The target was a DUF1415 domain-containing protein.

Target sequence: MAVSTQDIPQATELVQQWLEQVVIGLNLCPFAHKPYREGLIRIRVSTVATEEAALALMVEELEGLDASQPETLETTILAFPNLWPDFLDYNDFLDLADACLVSVDRVDQYQVASFHPHYQFGGTQSDDAENLTNRAPFPLLHLLREASVADAIERHPDAEGIPERNIRRVGELNEEERRALFPWL

Starting minibinder sequence: MSRLFRIYFKLRRRYKFLTRPRPYGDEEQRRILRELIRVLREEYGLDEDEVEEVIDLIYRYRYLQFF

In silico complex, binder last:
Amino acid sequence: MAVSTQDIPQATELVQQWLEQVVIGLNLCPFAHKPYREGLIRIRVSTVATEEAALALMVEELEGLDASQPETLETTILAFPNLWPDFLDYNDFLDLADACLVSVDRVDQYQVASFHPHYQFGGTQSDDAENLTNRAPFPLLHLLREASVADAIERHPDAEGIPERNIRRVGELNEEERRALFPWL
Amino acid sequence: MSRLFRIYFKLRRRYKFLTRPRPYGDEEQRRILRELIRVLREEYGLDEDEVEEVIDLIYRYRYLQFF
Repeated sequence: MAVSTQDIPQATELVQQWLEQVVIGLNLCPFAHKPYREGLIRIRVSTVATEEAALALMVEELEGLDASQPETLETTILAFPNLWPDFLDYNDFLDLADACLVSVDRVDQYQVASFHPHYQFGGTQSDDAENLTNRAPFPLLHLLREASVADAIERHPDAEGIPERNIRRVGELNEEERRALFPWL
Repeated sequence: MSRLFRIYFKLRRRYKFLTRPRPYGDEEQRRILRELIRVLREEYGLDEDEVEEVIDLIYRYRYLQFF
């Protein structure tokens, strides 16, 4: 169903709940706790329905990050409830998003992290628990500062162990927990 | 942070296509993988075991996409 402007507050709350309950609550991103705690994560839900409009919005939000310091705005999560119901269409779009970073000369400063309600890693079955690490209530473009990611990885005592720990954590969820944390599935 | 992890980290964005979820390996993926192997051997001087470890890091870290 199409999300209209009047639905944006409710859609924003769903993204906020996912961030709090899944990303933070399951500790899937150890680097997110400080920005979350300090109110440095911007969430923007957009009703745009074309890929061209999504790219224009991505550039607008990158300009917003340029104009801010990490101490006031660390990272931005863009959500697109009216685009990419099919995961593979979303996955194809990610090549355009990366090309957009190159074309606007920001590939050294930012990267895009990907999330989708039905995210599926290559080489997995759709119901494999490991896919849950990147499932969100809507398709997202998460705009990350490259310098912040590099610094966080370098300072983490065991960054190499994070992927396996995340897969184990989501695999430990029982059926009731999965339904509560991923209700759109 | 190990030497091979630093090489992986430097190259991860250049070979981002390998980390994208693609259900099918095909000619394009094989071509990109061969190019990565060549870069690791010729530009970084890695032996076969080291090349395999960097490739494993690329696929293992496909899940590390945040914050």

All structures and binding outcomes described here came from computation, and none was measured in an experiment.

## Trial 1: F5I/F67N

The double mutation F5I/F67N was predicted to weaken binding relative to the starting design and was dropped. Phe5, in the binder's first helix, had rested against target Glu160, and the C-terminal Phe67 against target Cys29, Ala32 and Pro35. The variant could not be placed reliably on the target. A polar asparagine probably suited that nonpolar patch poorly, though either mutation could have been responsible.

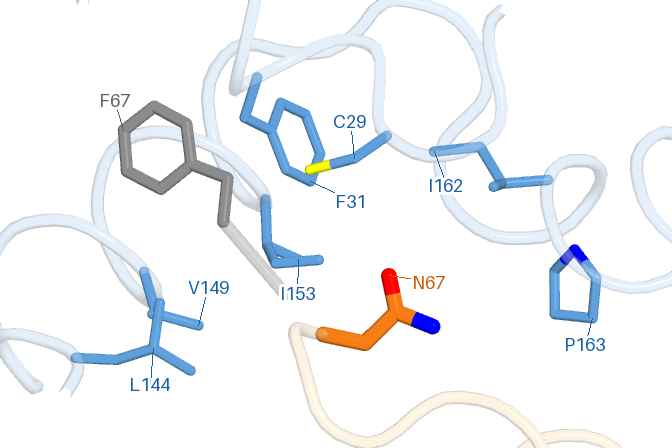
F67N laid onto the earlier design's pose, with the old side chain gray, the new one orange and target residues, including Cys29, Phe31 and Leu144, blue. Dashes in these pictures mark polar contacts in a single prediction; the description keeps to bonds found in a majority of the models.

## Trial 2: R62F

R62F left predicted affinity about the same, so the starting design stayed. Arg62, in the binder's third helix, had hydrogen-bonded to the backbone of target Gly122, whereas phenylalanine found no consistent partner. Binder Gln65 also lost its hydrogen bonds to target Ser114 and Tyr119, suggesting that these polar links contributed little overall.

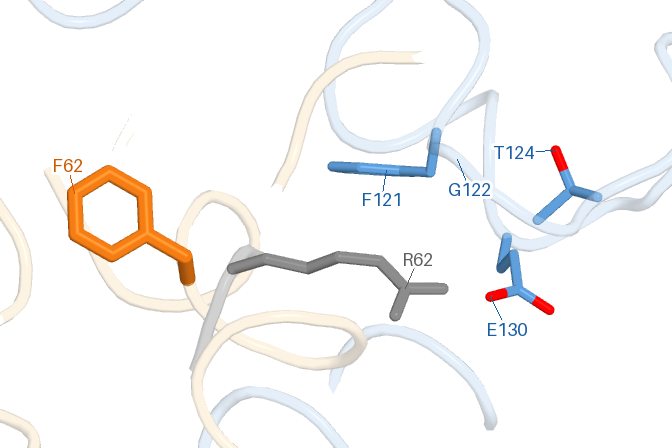
R62F beside target Phe121, Gly122, Thr124 and Glu130.

## Trial 3: R20P

R20P was computed to be unfavorable and was not kept. From the loop after the binder's first helix, Arg20 had formed salt bridges with target Asp95 and Asp98 and lain against Leu94. No dependable binding mode emerged with proline, which cannot pair with those acids and may also have constrained the loop.

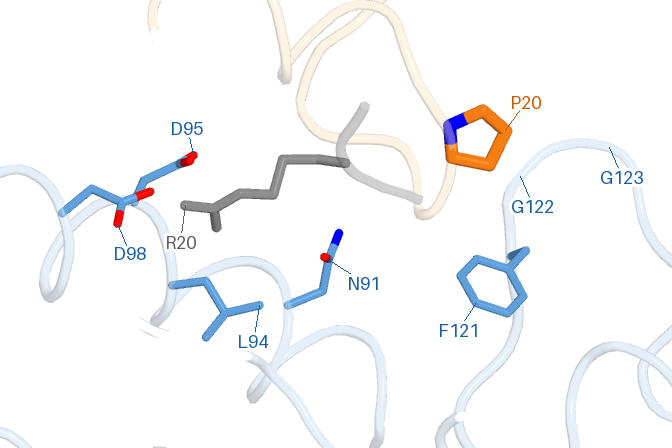
R20P laid onto the earlier design's pose, near target Asn91, Leu94, Asp95 and Asp98.

## Trial 4: P21F/R62Q

Together, P21F/R62Q were expected to enhance affinity, and the variant became the best design so far. In the binder's loop, Pro21 had touched target Phe87, Asn91, Tyr119 and Phe121. Phe21 kept the backbone hydrogen bond to Asn91 but lay against target Leu88, Gln120 and Gly122.

Binder Gln62 gave up arginine's bond to target Gly122 and leaned on Phe121, while binder Thr19 gained a backbone-to-backbone hydrogen bond with Gly122. The loop may have seated better, but neither mutation could be credited alone.

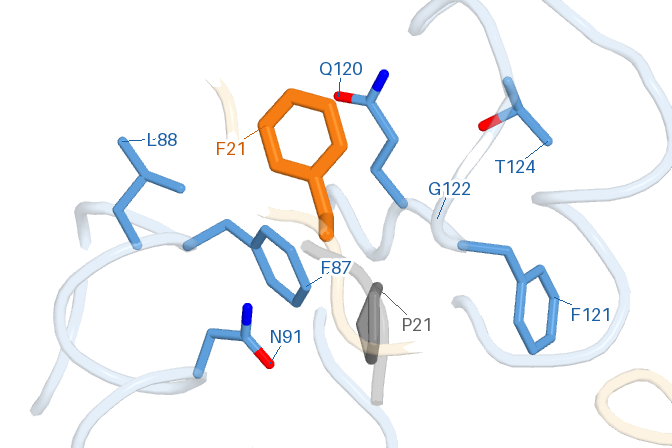
P21F among target Phe87, Leu88, Asn91, Gln120, Phe121 and Gly122.

## Trial 5: F5L/F66I

F5L/F66I was expected to reduce affinity compared with the best design so far and was discarded. Binder Leu5 preserved the contact with target Glu160. In the binder's tail, however, Phe66 had reached target Phe31, Leu144, Val149 and Ile153, while Ile66 reached only Val149. The smaller side chain plausibly underfilled this hydrophobic patch, although contacts along the binder's first helix also shifted and F5L may have contributed.

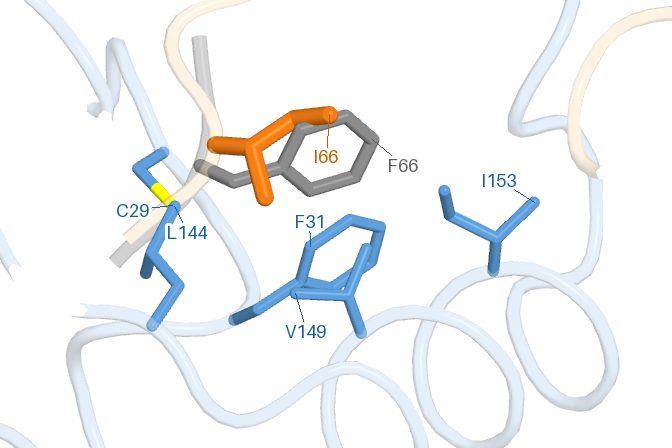
F66I with target Phe31, Leu144, Val149 and Ile153.

## Trial 6: K16L/F21Q

The pair K16L/F21Q was predicted to weaken binding greatly and was set aside. Lys16, in the binder's first helix, had formed a salt bridge with target Asp98, and binder Phe21 had covered target Leu88, Gln120 and Gly122. The variant's position on the target was uncertain. Losing the charge, the aromatic surface or both could explain the result.

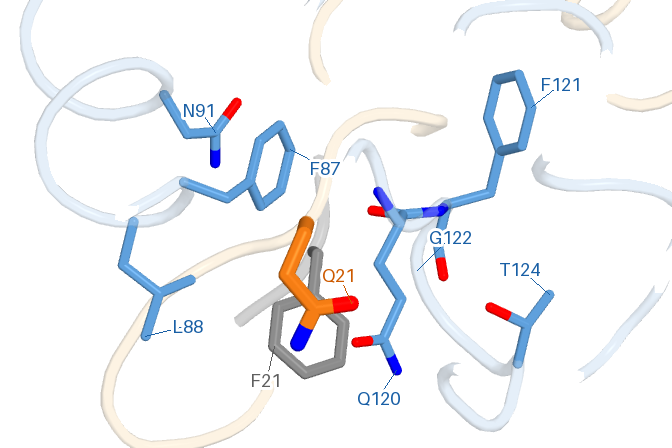
F21Q near target Leu88, Asn91, Gln120 and Gly122.

## Trial 7: F67L

With F67L, computed binding hardly changed, and phenylalanine was retained. In the best design so far, binder Phe67 sat in a largely hydrophobic target pocket. Leucine still touched its Leu19, Val23, Cys29, Ile77, Phe115 and His142, though no longer Trp18 or Ala32. The pocket therefore seemed to accept nonpolar bulk without requiring a ring.

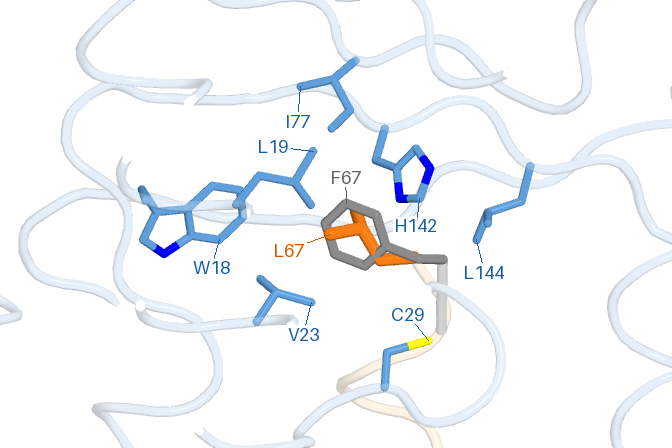
F67L among target Trp18, Leu19, Val23, Cys29, Ile77 and His142.

## Trial 8: R20L

R20L was computed to be strongly unfavorable and was rejected. Binder Arg20 had contacted target Leu94 and paired with Asp95 and Asp98, and without it no convincing complex was predicted. Leucine offers nonpolar surface but no charge. Taken with R20P, this suggested that the acidic stretch of the target favored a positive partner here.

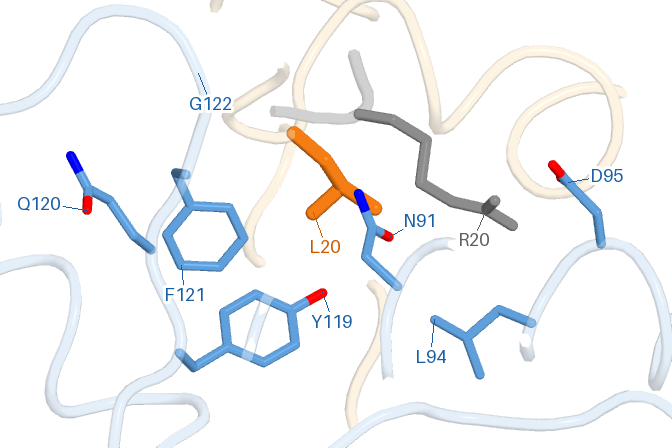
R20L beside target Asn91, Leu94 and Asp95.

## Trial 9: F21L/Y61L

Introducing F21L/Y61L was expected to reduce affinity, so neither mutation was carried forward. Binder Phe21 had lain against target Leu88, Gln120 and Gly122. Tyr61, in the binder's third helix, had touched target Glu160 and Pro163 and hydrogen-bonded to the Glu160 backbone. Branched leucines may have fitted one or both sites less well, but the modelled arrangement was too uncertain to tell.

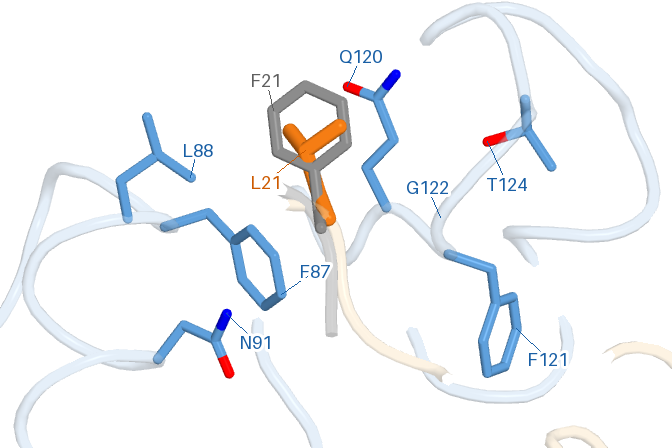
F21L with target Phe87, Leu88, Gln120 and Gly122.

## Trial 10: Y61M

On its own, Y61M was predicted to strengthen binding greatly, making this the best design so far. Binder Met61 stayed against target Glu160 and Pro163 without tyrosine's hydrogen bond. Elsewhere, binder Phe5 gained contact with target Ile153, and binder Arg20 met target Asn91 and hydrogen-bonded to its backbone, while binder Arg13 lost its packing against target Glu146. Flexible, unbranched methionine may have let the binder settle more closely, though the contacts did not fully explain so large a gain.

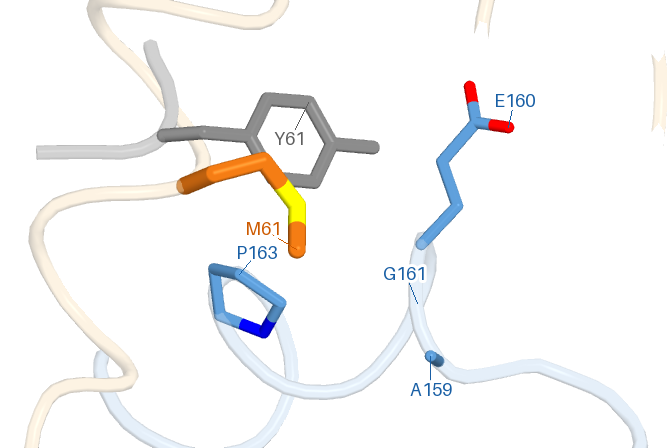
Y61M next to target Ala159, Glu160, Gly161 and Pro163.

## Trial 11: F17K/F66Y

F17K/F66Y was computed to be favorable, and both mutations joined the best design so far. In the binder's first helix, Phe17 had only grazed target Asp95, whereas Lys17 formed a salt bridge with it. Binder Phe66 had been lying against target Cys29, Ala32 and His142 in the preceding model, while Tyr66 occupied the patch of Phe31, Leu144, Val149 and Ile153. Better charge matching and a reseated tail were both plausible causes, and this trial did not separate them.

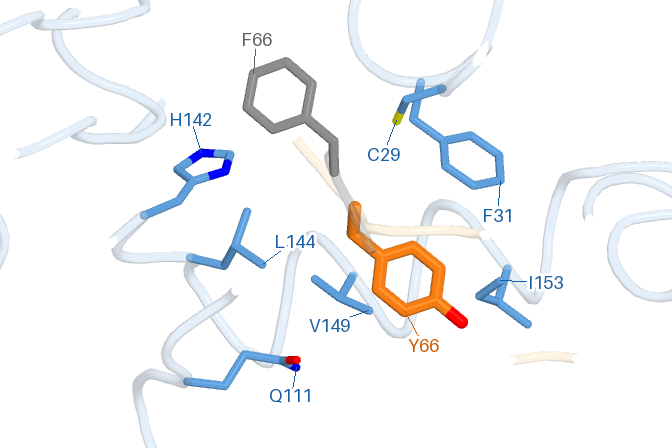
F66Y among target Cys29, Phe31, His142, Leu144, Val149 and Ile153.

## Trial 12: R6N

R6N made no appreciable difference to expected affinity and was not adopted. Neither arginine nor asparagine at this position in the binder's first helix held a lasting contact with the target, which probably explained the tolerance.

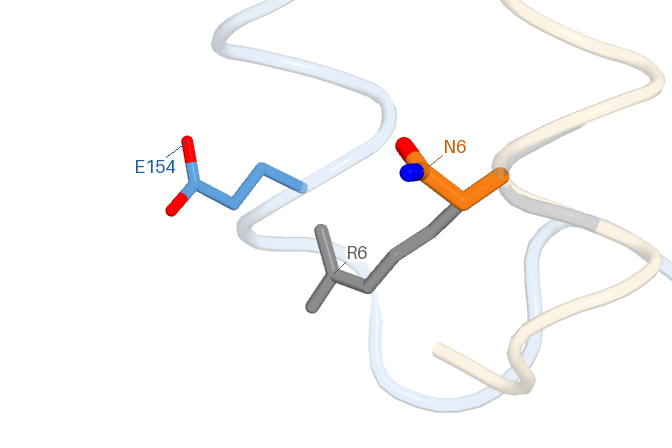
R6N shown with target Glu154.

## Trial 13: F5K/Y66F

Combining F5K/Y66F was expected to reduce affinity sharply, and the best design so far stood. Binder Lys5 gained a salt bridge with target Glu160 but lost phenylalanine's contact with Ile153. Meanwhile, binder Arg60 exchanged its own salt bridge with Glu160 for a hydrogen bond to that residue's backbone.

Binder Phe66 kept tyrosine's hydrophobic partners and added a backbone hydrogen bond to target His142. This made F5K the likelier cause, perhaps through lost nonpolar packing, although it was not tested alone.

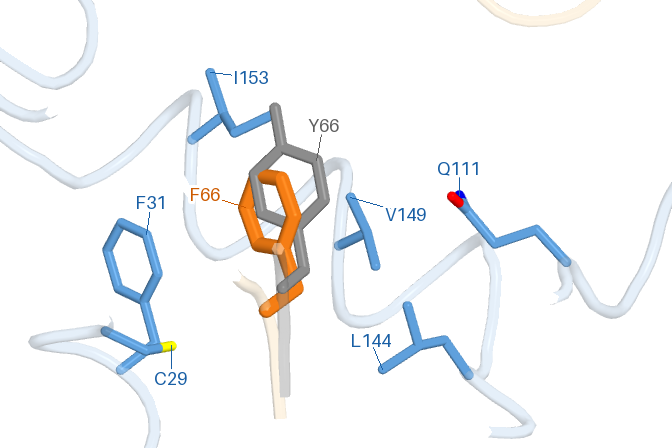
Y66F with target Phe31, Leu144, Val149 and Ile153.

## Trial 14: R20N/Q62L

R20N/Q62L was predicted to weaken binding substantially and was discarded. Binder Arg20 had rested on target Asn91 and paired with Asp95, but the shorter, neutral asparagine merely brushed Asn91 and Gly122. Binder Leu62 kept little of glutamine's contact with target Phe121, and binder Phe21 lost touch with target Phe87. The missing salt bridge fitted the other results at position 20, though Q62L may have added to the loss.

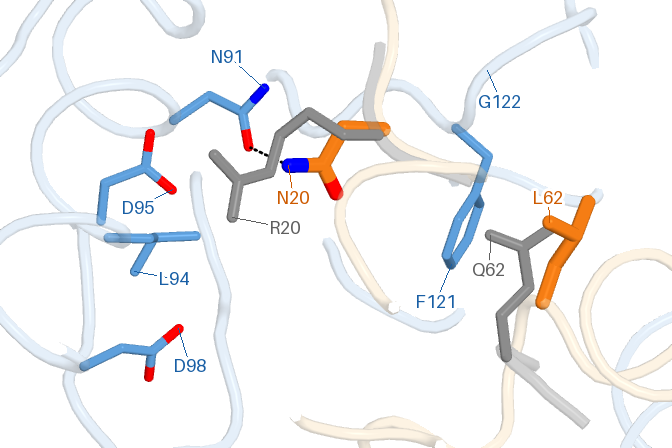
R20N/Q62L near target Asn91, Asp95, Phe121 and Gly122.

## Trial 15: Q65F

Q65F was computed to be roughly neutral and was not kept. In the binder's tail, Gln65 had touched target Phe115, and phenylalanine additionally reached Val23, Leu28, Cys29 and Thr133. Binder Phe67 gained contact with target Ile41, while binder Arg13 lost its packing against target Val107. The contacts did not explain why the broader hydrophobic coverage brought no predicted benefit.

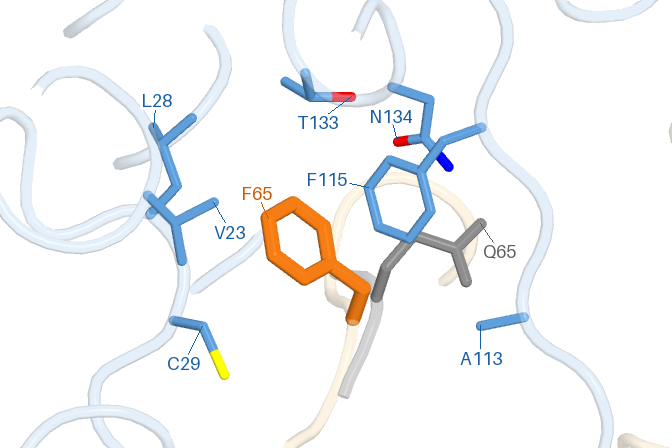
Q65F among target Val23, Leu28, Cys29, Phe115 and Thr133.

## Final design

The best design overall came from trial 11. It carried F17K/P21F/Y61M/R62Q/F66Y and was predicted to bind far more strongly than the start, with a confidently modelled interface.

Final sequence: MSRLFRIYFKLRRRYKKLTRFRPYGDEEQRRILRELIRVLREEYGLDEDEVEEVIDLIYRMQYLQYF

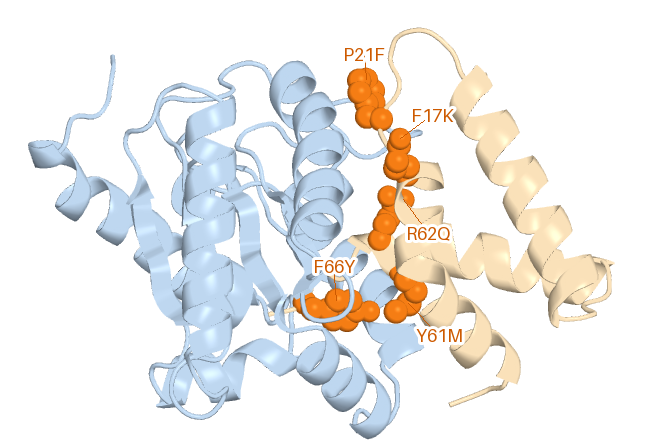
The whole final complex, with the target pale blue, the binder pale orange and the side chains that differ from the start as orange spheres.

## What the predictions favored

The predictions favored positive binder residues opposite the target's acids: Lys17 and Arg20 at Asp95, Lys16 at Asp98, Arg12 and Arg13 at Glu146, and Arg60 at Glu160. The evidence was firmest for Arg20, since every variant that replaced it was computed to be unfavorable.

They also favored well-fitted nonpolar side chains, most clearly binder Met61 against target Glu160 and Pro163. Either phenylalanine or leucine served at binder position 67, in the pocket around target Leu19, Val23 and Ile77. Aromatic residues appeared preferable at binder positions 5, 21 and 66, facing target Ile153, Leu88 and Phe31 respectively, though that evidence came only from paired mutations.

The changes to avoid were removing the charge at binder position 20 and, less certainly, replacing those aromatics with aliphatic or polar residues or making position 67 polar. Neither the mutation at binder position 6 nor phenylalanine at 62 or 65 offered a predicted gain.